# Pairing with a bactofilin strand

A binder that docks along a β-strand faces a chemical problem: it must replace the water around backbone amides and carbonyls while accommodating the side chains beside them. On our target, a bactofilin family protein from Massilicoli timonensis, those side chains included greasy leucines and isoleucines as well as charged lysines.

Target sequence: MDSMMNETANNKTIIARKCKIVGEISANDDLLVYGEVKGNVNCVNDMVVGGSVEGDVEARELRVHGKAENNGKAGAIYGQVAVANCIVNGKIEGDCHIEGDMIVGSTADLIGEINAGSIEIQKGAALKGSLNINNQG

Starting minibinder: GSQEIKYKDATITLFENGKLDIEGKFDELMVEFVRRLTEAKSHEEQVKIVEKFAKIVKEVEKANQ

Backbone model:
């Protein structure tokens, strides 16, 4: 029997722009959402949202694209977000729980309560809600 | 209590527990103000930052009239 080379690849699960998923997603590698997801998402590793997620999101690192990064379409999450670190240039409508650092980009539109270890807000960002920054040094 | 600052179309409210309620769009002054508030190590420091920012807002509003 041929020894299968144990190629350890950094696999990515990609939900393409015209893909629509209704249901729960559990990803053990990176997850790139450019389509539409209706349901909760649990990603063990890094997650990018350029499409939409209607549901709660858990991930390690989260990036939500703005229009400039994503061919004129901003990414959006409608639900609660629990991640280690986050960079947002699109929309999040829901409460965010960030263990570490959050960067709120100039095109971000955030509605809800944000809990983070630290936050950087860029000029142009829009926020409606609360900041609870737990900067315990 | 709480302390509130209105600047242009934005409102920031600082609570005694360090929570910040915000509604509005961030310009350069708002970014700096919120950055200093989130980096502050005590409520007393936060109160001093709010007092300083309130004076700056008042001067900016006078200059724009």
């Amino acid at each position: 029997m041929d020894s299968m080379m144990n190629e350890t690849a950094n696999n990515k699960t990609i939900i393409a722009r015209k893909c629509k998923i209704v249901g729960e997603i559990s990803a053990n590698d990176d997850l790139l959402v450019y389509g539409e997801v209706k349901g909760n998402v649990n990603c063990v590793n890094d997650m990018v949202v350029g499409g939409s997620v209607e549901g709660d999101v858990e991930a390690r690192e989260l990036r939500v694209h703005g229009k400039a990064e994503n061919n004129g379409k901003a990414g959006a999450i409608y639900g609660q977000v629990a991640v280690a670190n986050c960079i947002v240039n699109g929309k999040i409508e829901g409460d965010c729980h960030i263990e570490g650092d959050m960067i709120v980009g100039s095109t971000a539109d955030l509605i809800g309560e944000i809990n983070a270890g630290s936050i950087e807000i860029q000029k142009g960002a829009a926020l409606k809600g609360s900041l609870n920054i737990n900067n315990q040094g | 209590g709480s302390q509130e600052i209105k600047y242009k179309d934005a409102t920031i409210t600082l609570f005694e527990n360090g929570k910040l309620d915000i509604e509005g769009k961030f310009d350069e002054l708002m970014v700096e103000f919120v950055r200093r508030l989130t980096e502050a190590k005590s409520h007393e420091e936060q109160v001093k930052i709010v007092e300083k920012f309130a004076k700056i807002v008042k001067e900016v509003e006078k200059a724009n009239q």

Every structure and outcome here was computed, not measured in an assay.

The binder had 65 residues, so any residue numbered above 100 belonged to the target. The binder's third strand paired with the target between Gly124 and Leu131, and its first helix lay against Ile121, Lys123 and Ile133. Each candidate was built on, and compared with, the best design so far, which we call the incumbent.

## The paired strand

We began with p.Ile22Pro, which, according to the prediction, made the binder far worse at holding the target. Ile22 had touched Leu127 and Leu131 and shared a backbone hydrogen bond with Gly129. The candidate had no reliable bound position. Proline lacks an amide hydrogen and restricts the backbone, so it probably broke the pairing.

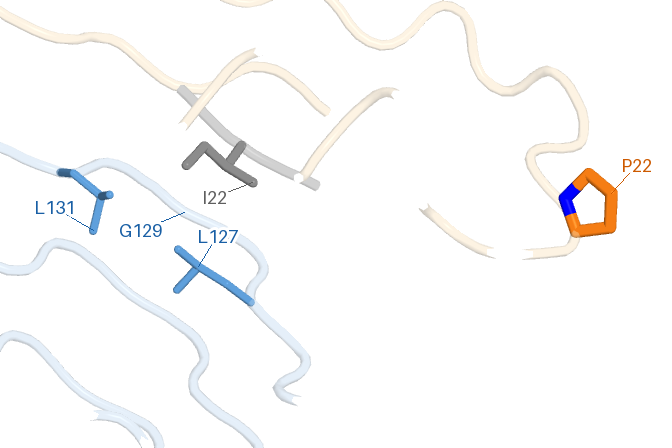
The p.Ile22Pro substitution, overlaid on the earlier pose beside Leu127, Gly129 and Leu131, with the old side chain gray, the new one orange and target residues blue. These views use one predicted model apiece and draw its polar contacts as dashes; the discussion ignores those that don't recur across predictions.

Upon p.Glu23Trp and p.Glu28Asp, the modelled complex formed less readily. Trp23 still lay against Lys128, Asp28 kept the salt bridge to Lys123, and Val31 gained Gln122. Removing an acid beside Lys128 may have been costly, but the substitutions were not separated.

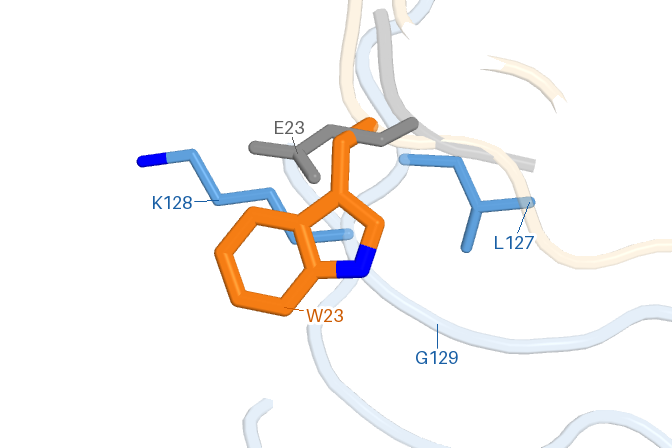
The p.Glu23Trp substitution near Leu127, Lys128 and Gly129.

In silico, the p.Glu23Asp candidate's affinity improved, and it became the incumbent. Both acids rested on Lys128, so the contacts did not explain the gain. Perhaps the shorter side chain placed its charge better, or had less freedom to lose.

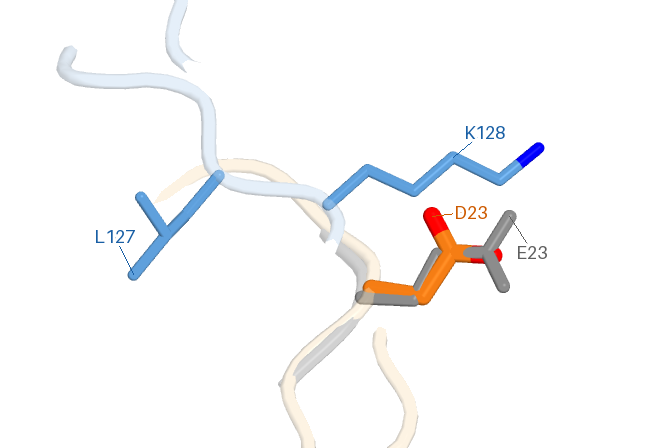
The p.Glu23Asp substitution beside Leu127 and Lys128.

## The helix and the target's isoleucines

Together, p.Ala10Leu and p.Thr38Val were predicted to make the binder bind better, and both were carried forward. Position 10 had no lasting target contact before or after. On the helix, Thr38 had touched Ile133, whereas Val38 also reached Ile119. Trading a hydroxyl for a methyl plausibly suited those isoleucines, although Leu10 could have contributed indirectly.

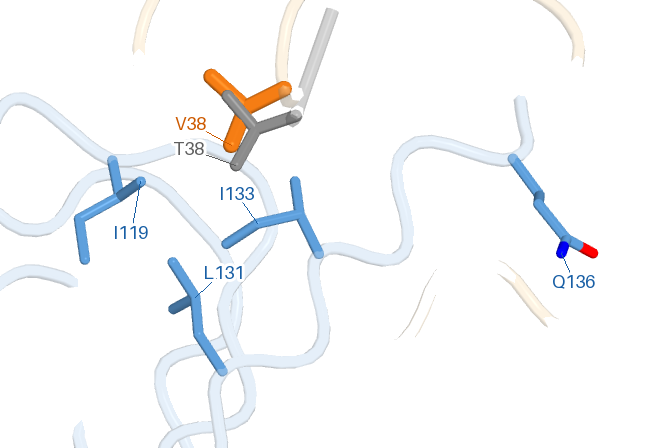
The p.Thr38Val substitution among Ile119, Leu131 and Ile133.

According to the prediction, p.Ile22Leu with p.Val38Tyr left the binder worse at holding the target. Tyr38 kept both isoleucines, added Ser118, and hydrogen-bonded to Asn135 and the backbone of Ala116 and Gly117. Nearby, Gly18 and Leu20 picked up Ile133. Leu22, however, lost Leu131. That loss or the bulk of tyrosine may have outweighed the new contacts.

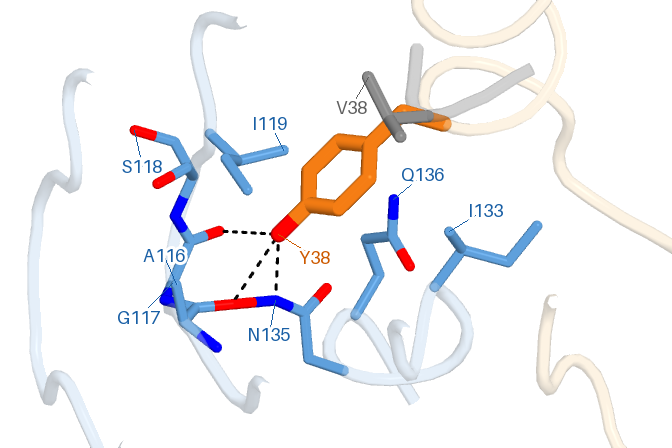
The p.Val38Tyr substitution with Ala116, Gly117, Ser118, Ile119, Ile133 and Asn135.

Upon p.Val31Pro and p.Val60Met, the computed complex formed about as readily, and the incumbent stayed. Pro31 retained Ile121 but gave up Gln122 and Lys123, while Val34 came against Ile121. Position 60, on the second helix, remained clear of the target. Proline was perhaps tolerated here because it sat early in the helix and still offered a nonpolar surface.

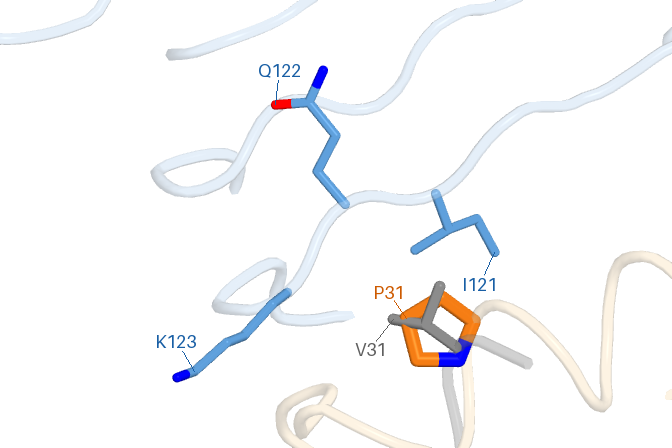
The p.Val31Pro substitution near Ile121, Gln122 and Lys123.

## The ends of the strand

In silico, the p.Phe26Tyr candidate's affinity fell far below the incumbent's. Phe26 had nestled against Ile121 and Leu127, with backbone hydrogen bonds to Gly124 and Ala125. With tyrosine, no dependable docking emerged. The only addition was a hydroxyl, which suggested that this greasy corner lacked either room or a polar partner for it.

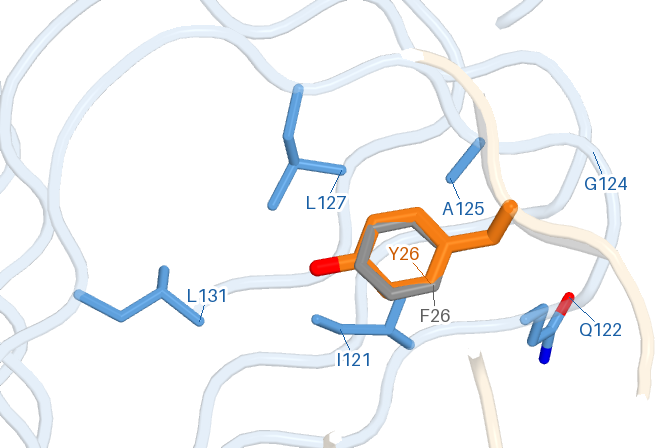
The p.Phe26Tyr substitution among Ile121, Gly124, Ala125 and Leu127.

At the strand's other end, p.Lys19Trp with p.Leu20His made the binder bind far worse in the prediction. Trp19 left Ser130 and took over Leu20's backbone bond and side-chain contact with Leu131, while His20 met Ser130. Asp21 now paired with Gly129, Lys25 moved from Gly124 to Ala126, and Val38 lost Ile119. The strand had apparently slipped by one residue, perhaps because the greasy side chain now came a position earlier.

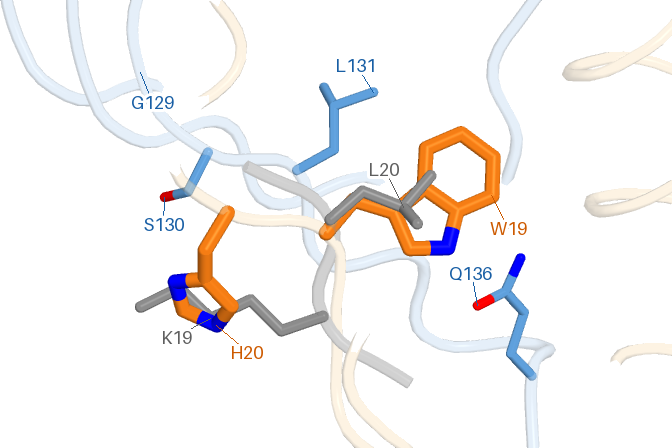
The p.Lys19Trp and p.Leu20His substitutions beside Gly129, Ser130 and Leu131.

According to the prediction, p.Lys19Leu with p.Phe26Leu left the binder no better or worse at holding the target, and neither was kept. Position 19 traded Ser130 for Asn132. Leu26 preserved the backbone bonds but lost Ile121 and Leu127, and Ile22 lost Leu131. The aromatic ring thus seemed dispensable, at least alongside Leu19.

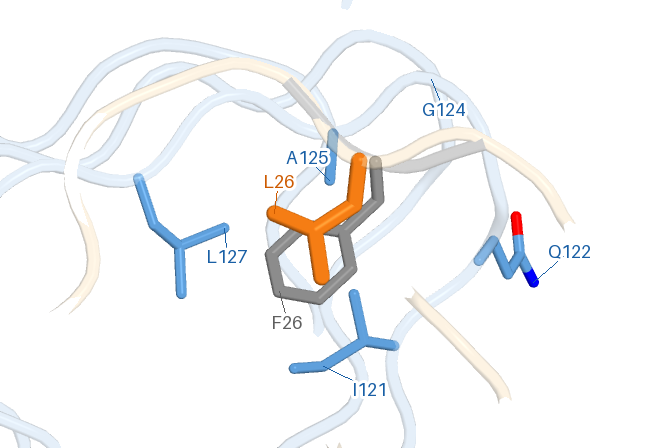
The p.Phe26Leu substitution near Ile121, Gly124, Ala125 and Leu127.

Upon p.Asp23Glu and p.Gly24Leu, the modelled complex formed far less readily. Position 23 still touched Lys128, Leu24 kept the backbone bond to Leu127, and Leu14, Gly18 and Phe26 even gained contacts, so the contacts offered no explanation. Glutamate reversed an earlier gain, and leucine may have strained a backbone shape suited to glycine.

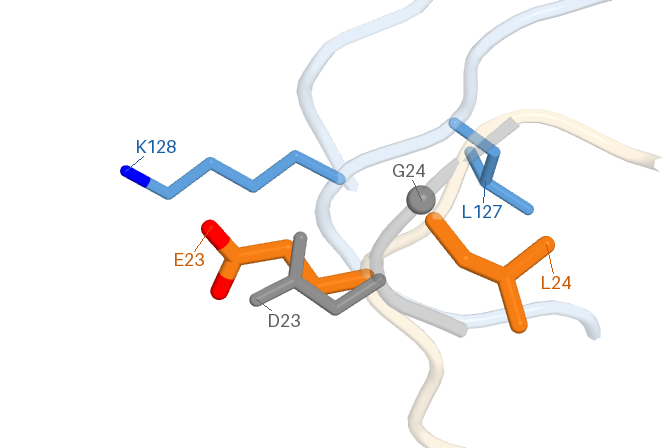
The p.Gly24Leu and p.Asp23Glu substitutions beside Leu127 and Lys128.

## Around the target's lysines

In silico, the candidate with p.Asp23Glu and p.Val31Ala declined in affinity relative to the incumbent. Glu23 stayed on Lys128. Where Val31 had met Ile121, Gln122 and Lys123, alanine only grazed Ile121, which Val34 now touched. Since glutamate had already trailed aspartate, we could not assign a separate cost to alanine.

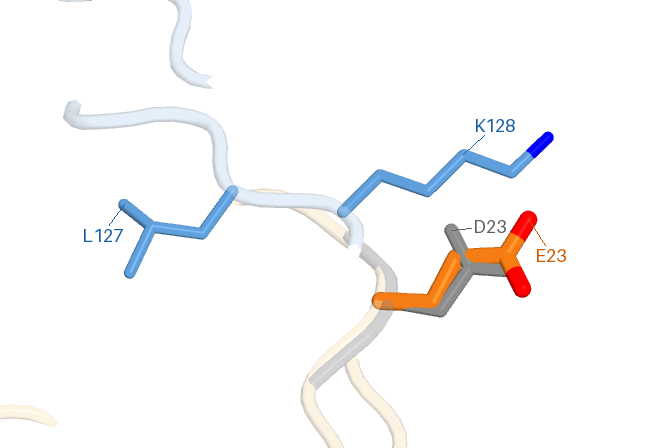
The p.Asp23Glu substitution next to Leu127 and Lys128.

With p.Lys19Ser and p.Glu28Asp, the binder was predicted to bind no differently, and the incumbent stood. Ser19 left Ser130 and merely brushed Leu131 and Asn132. Asp28 formed a salt bridge with Lys123, which Glu28 only touched in this incumbent. Either acid seemed acceptable, and the lysine at 19 seemed to matter little.

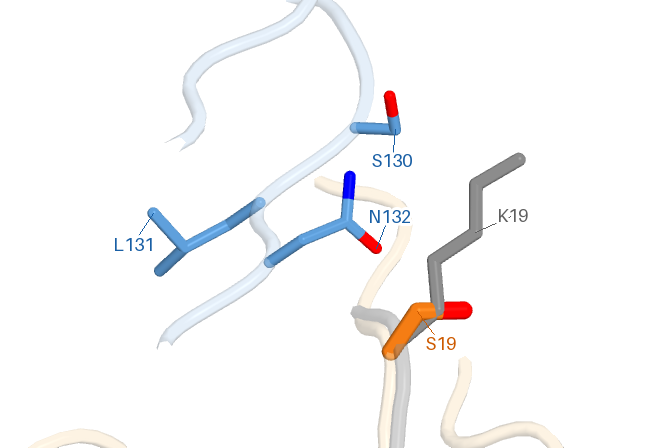
The p.Lys19Ser substitution near Ser130, Leu131 and Asn132.

According to the prediction, p.Asp23Lys with p.Lys25Val made the binder worse at holding the target. Val25 kept Gly124 and added Ala126, but Lys23 made only glancing contact with Leu127 and Lys128. Repulsion between the two lysines was a reasonable inference, though the pair of substitutions could not establish it.

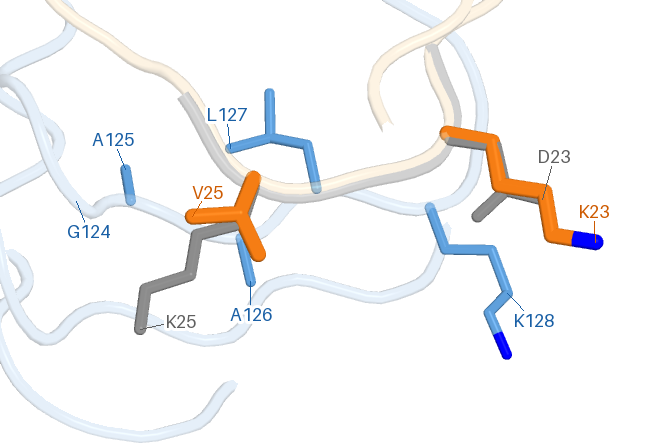
The p.Lys25Val and p.Asp23Lys substitutions along Gly124, Ala126, Leu127 and Lys128.

## The nonpolar face and its margins

Upon p.Ile22Val and p.Phe33Ala, the computed complex formed more readily, giving us a new incumbent. Val22 retained Leu127, Leu131 and the backbone bond to Gly129. Position 33, on the helix, had no persistent target contact in either form. Asp21 settled against Ser130 as Lys19 left it. These small shifts did not explain the gain: valine may have fitted better, or alanine may have let the helix adjust.

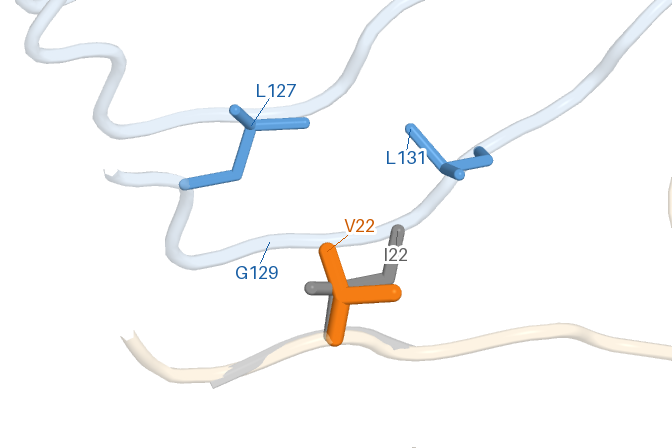
The p.Ile22Val substitution beside Leu127, Gly129 and Leu131.

In silico, the candidate with p.Val22Glu and p.Val31Asp dropped far below the incumbent in affinity. Val22 had covered Leu127 and Leu131, and Val31 had covered Ile121, but the acidic version found no credible binding arrangement. Burying charges against those hydrocarbons would presumably have stripped away their water without compensation.

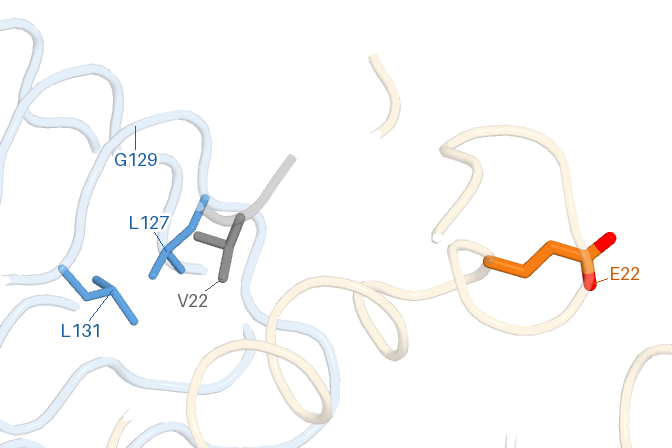
The p.Val22Glu substitution, overlaid on the earlier pose with Leu127, Gly129 and Leu131.

Introducing p.Asp27Ser and p.Val38Thr made no appreciable difference to predicted binding, and neither was retained. Loop position 27 skimmed Lys123 either way. Thr38 lost Ile119 but kept Ile133, and its backbone hydrogen-bonded to Asn135. This cautioned us against crediting valine alone for the earlier gain.

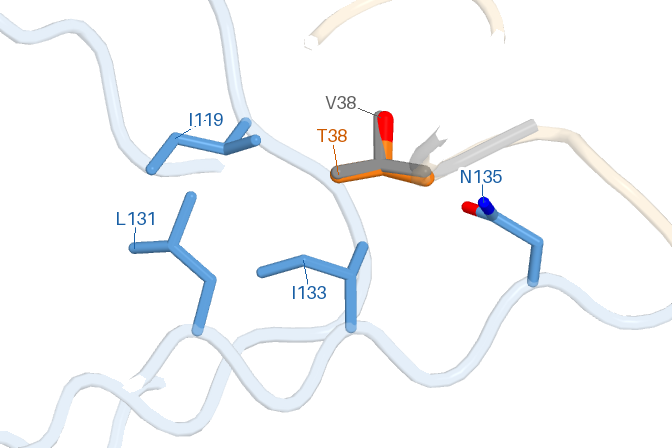
The p.Val38Thr substitution among Ile119, Ile133 and Asn135.

According to the prediction, p.Phe26Met with p.Val34Trp made the binder far worse at holding the target. Met26 kept its backbone bonds and Ile121, but exchanged Leu127 for Gln122 and Lys123. Val34 had lightly touched Ile121 and Leu131; Trp34 pressed on both, plus Ile119 and Ile133, and hydrogen-bonded to the Ile119 backbone. Meanwhile Leu20 lost Leu131, Val31 lost Ile121 and Val38 lost Ile119. The large ring may have wedged its neighbours away.

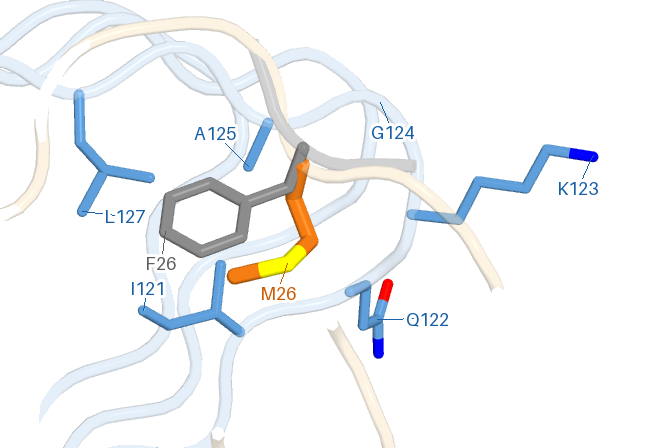
The p.Phe26Met substitution with Ile121, Gln122, Lys123 and Leu127.

Upon p.Ala40Ser, the modelled complex formed about as readily, and the incumbent remained. Neither residue at this loop position held any contact with the target, so the added hydroxyl probably had little to influence.

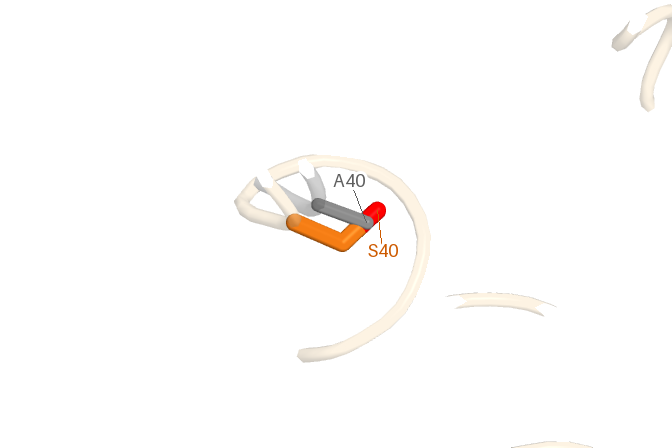
The p.Ala40Ser substitution, with no target residue close enough to be drawn.

## What the target asked of a binder

The best design carried p.Ala10Leu, p.Ile22Val, p.Glu23Asp, p.Phe33Ala and p.Thr38Val. Its predicted binding was far better than the starting design's, and its interface was modelled with confidence.

Final sequence: GSQEIKYKDLTITLFENGKLDVDGKFDELMVEAVRRLVEAKSHEEQVKIVEKFAKIVKEVEKANQ

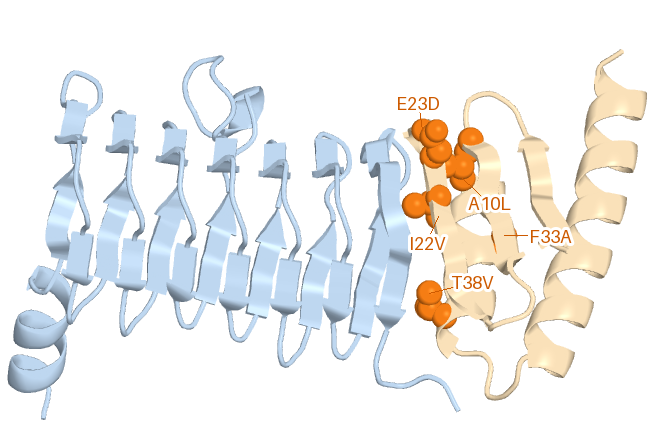
The whole final complex, with the target pale blue, the binder pale orange and the side chains that differ from the start as orange spheres.

The predictions favored a strand paired in register through binder positions 20, 22, 24 and 26. They favored leucine at 20 and a β-branched hydrocarbon at 22 against the target's Leu131 and Leu127, glycine at 24, and phenylalanine, or possibly leucine, at 26. On the polar side, Asp21 hydrogen-bonded to Ser130, aspartate was preferred at 23 beside Lys128, and either acid served at 28 beside Lys123. On the helix, compact side chains at 31, 34 and 38 suited the target's isoleucines, with threonine also tolerated at 38.

The predictions argued against proline at 22 and tyrosine at 26. Less directly, because these came in paired substitutions, they disfavored acids on the nonpolar face, a positive charge at 23, histidine at 20, a bulky side chain at 24, and large aromatics at 34 or 38, however many contacts those rings added.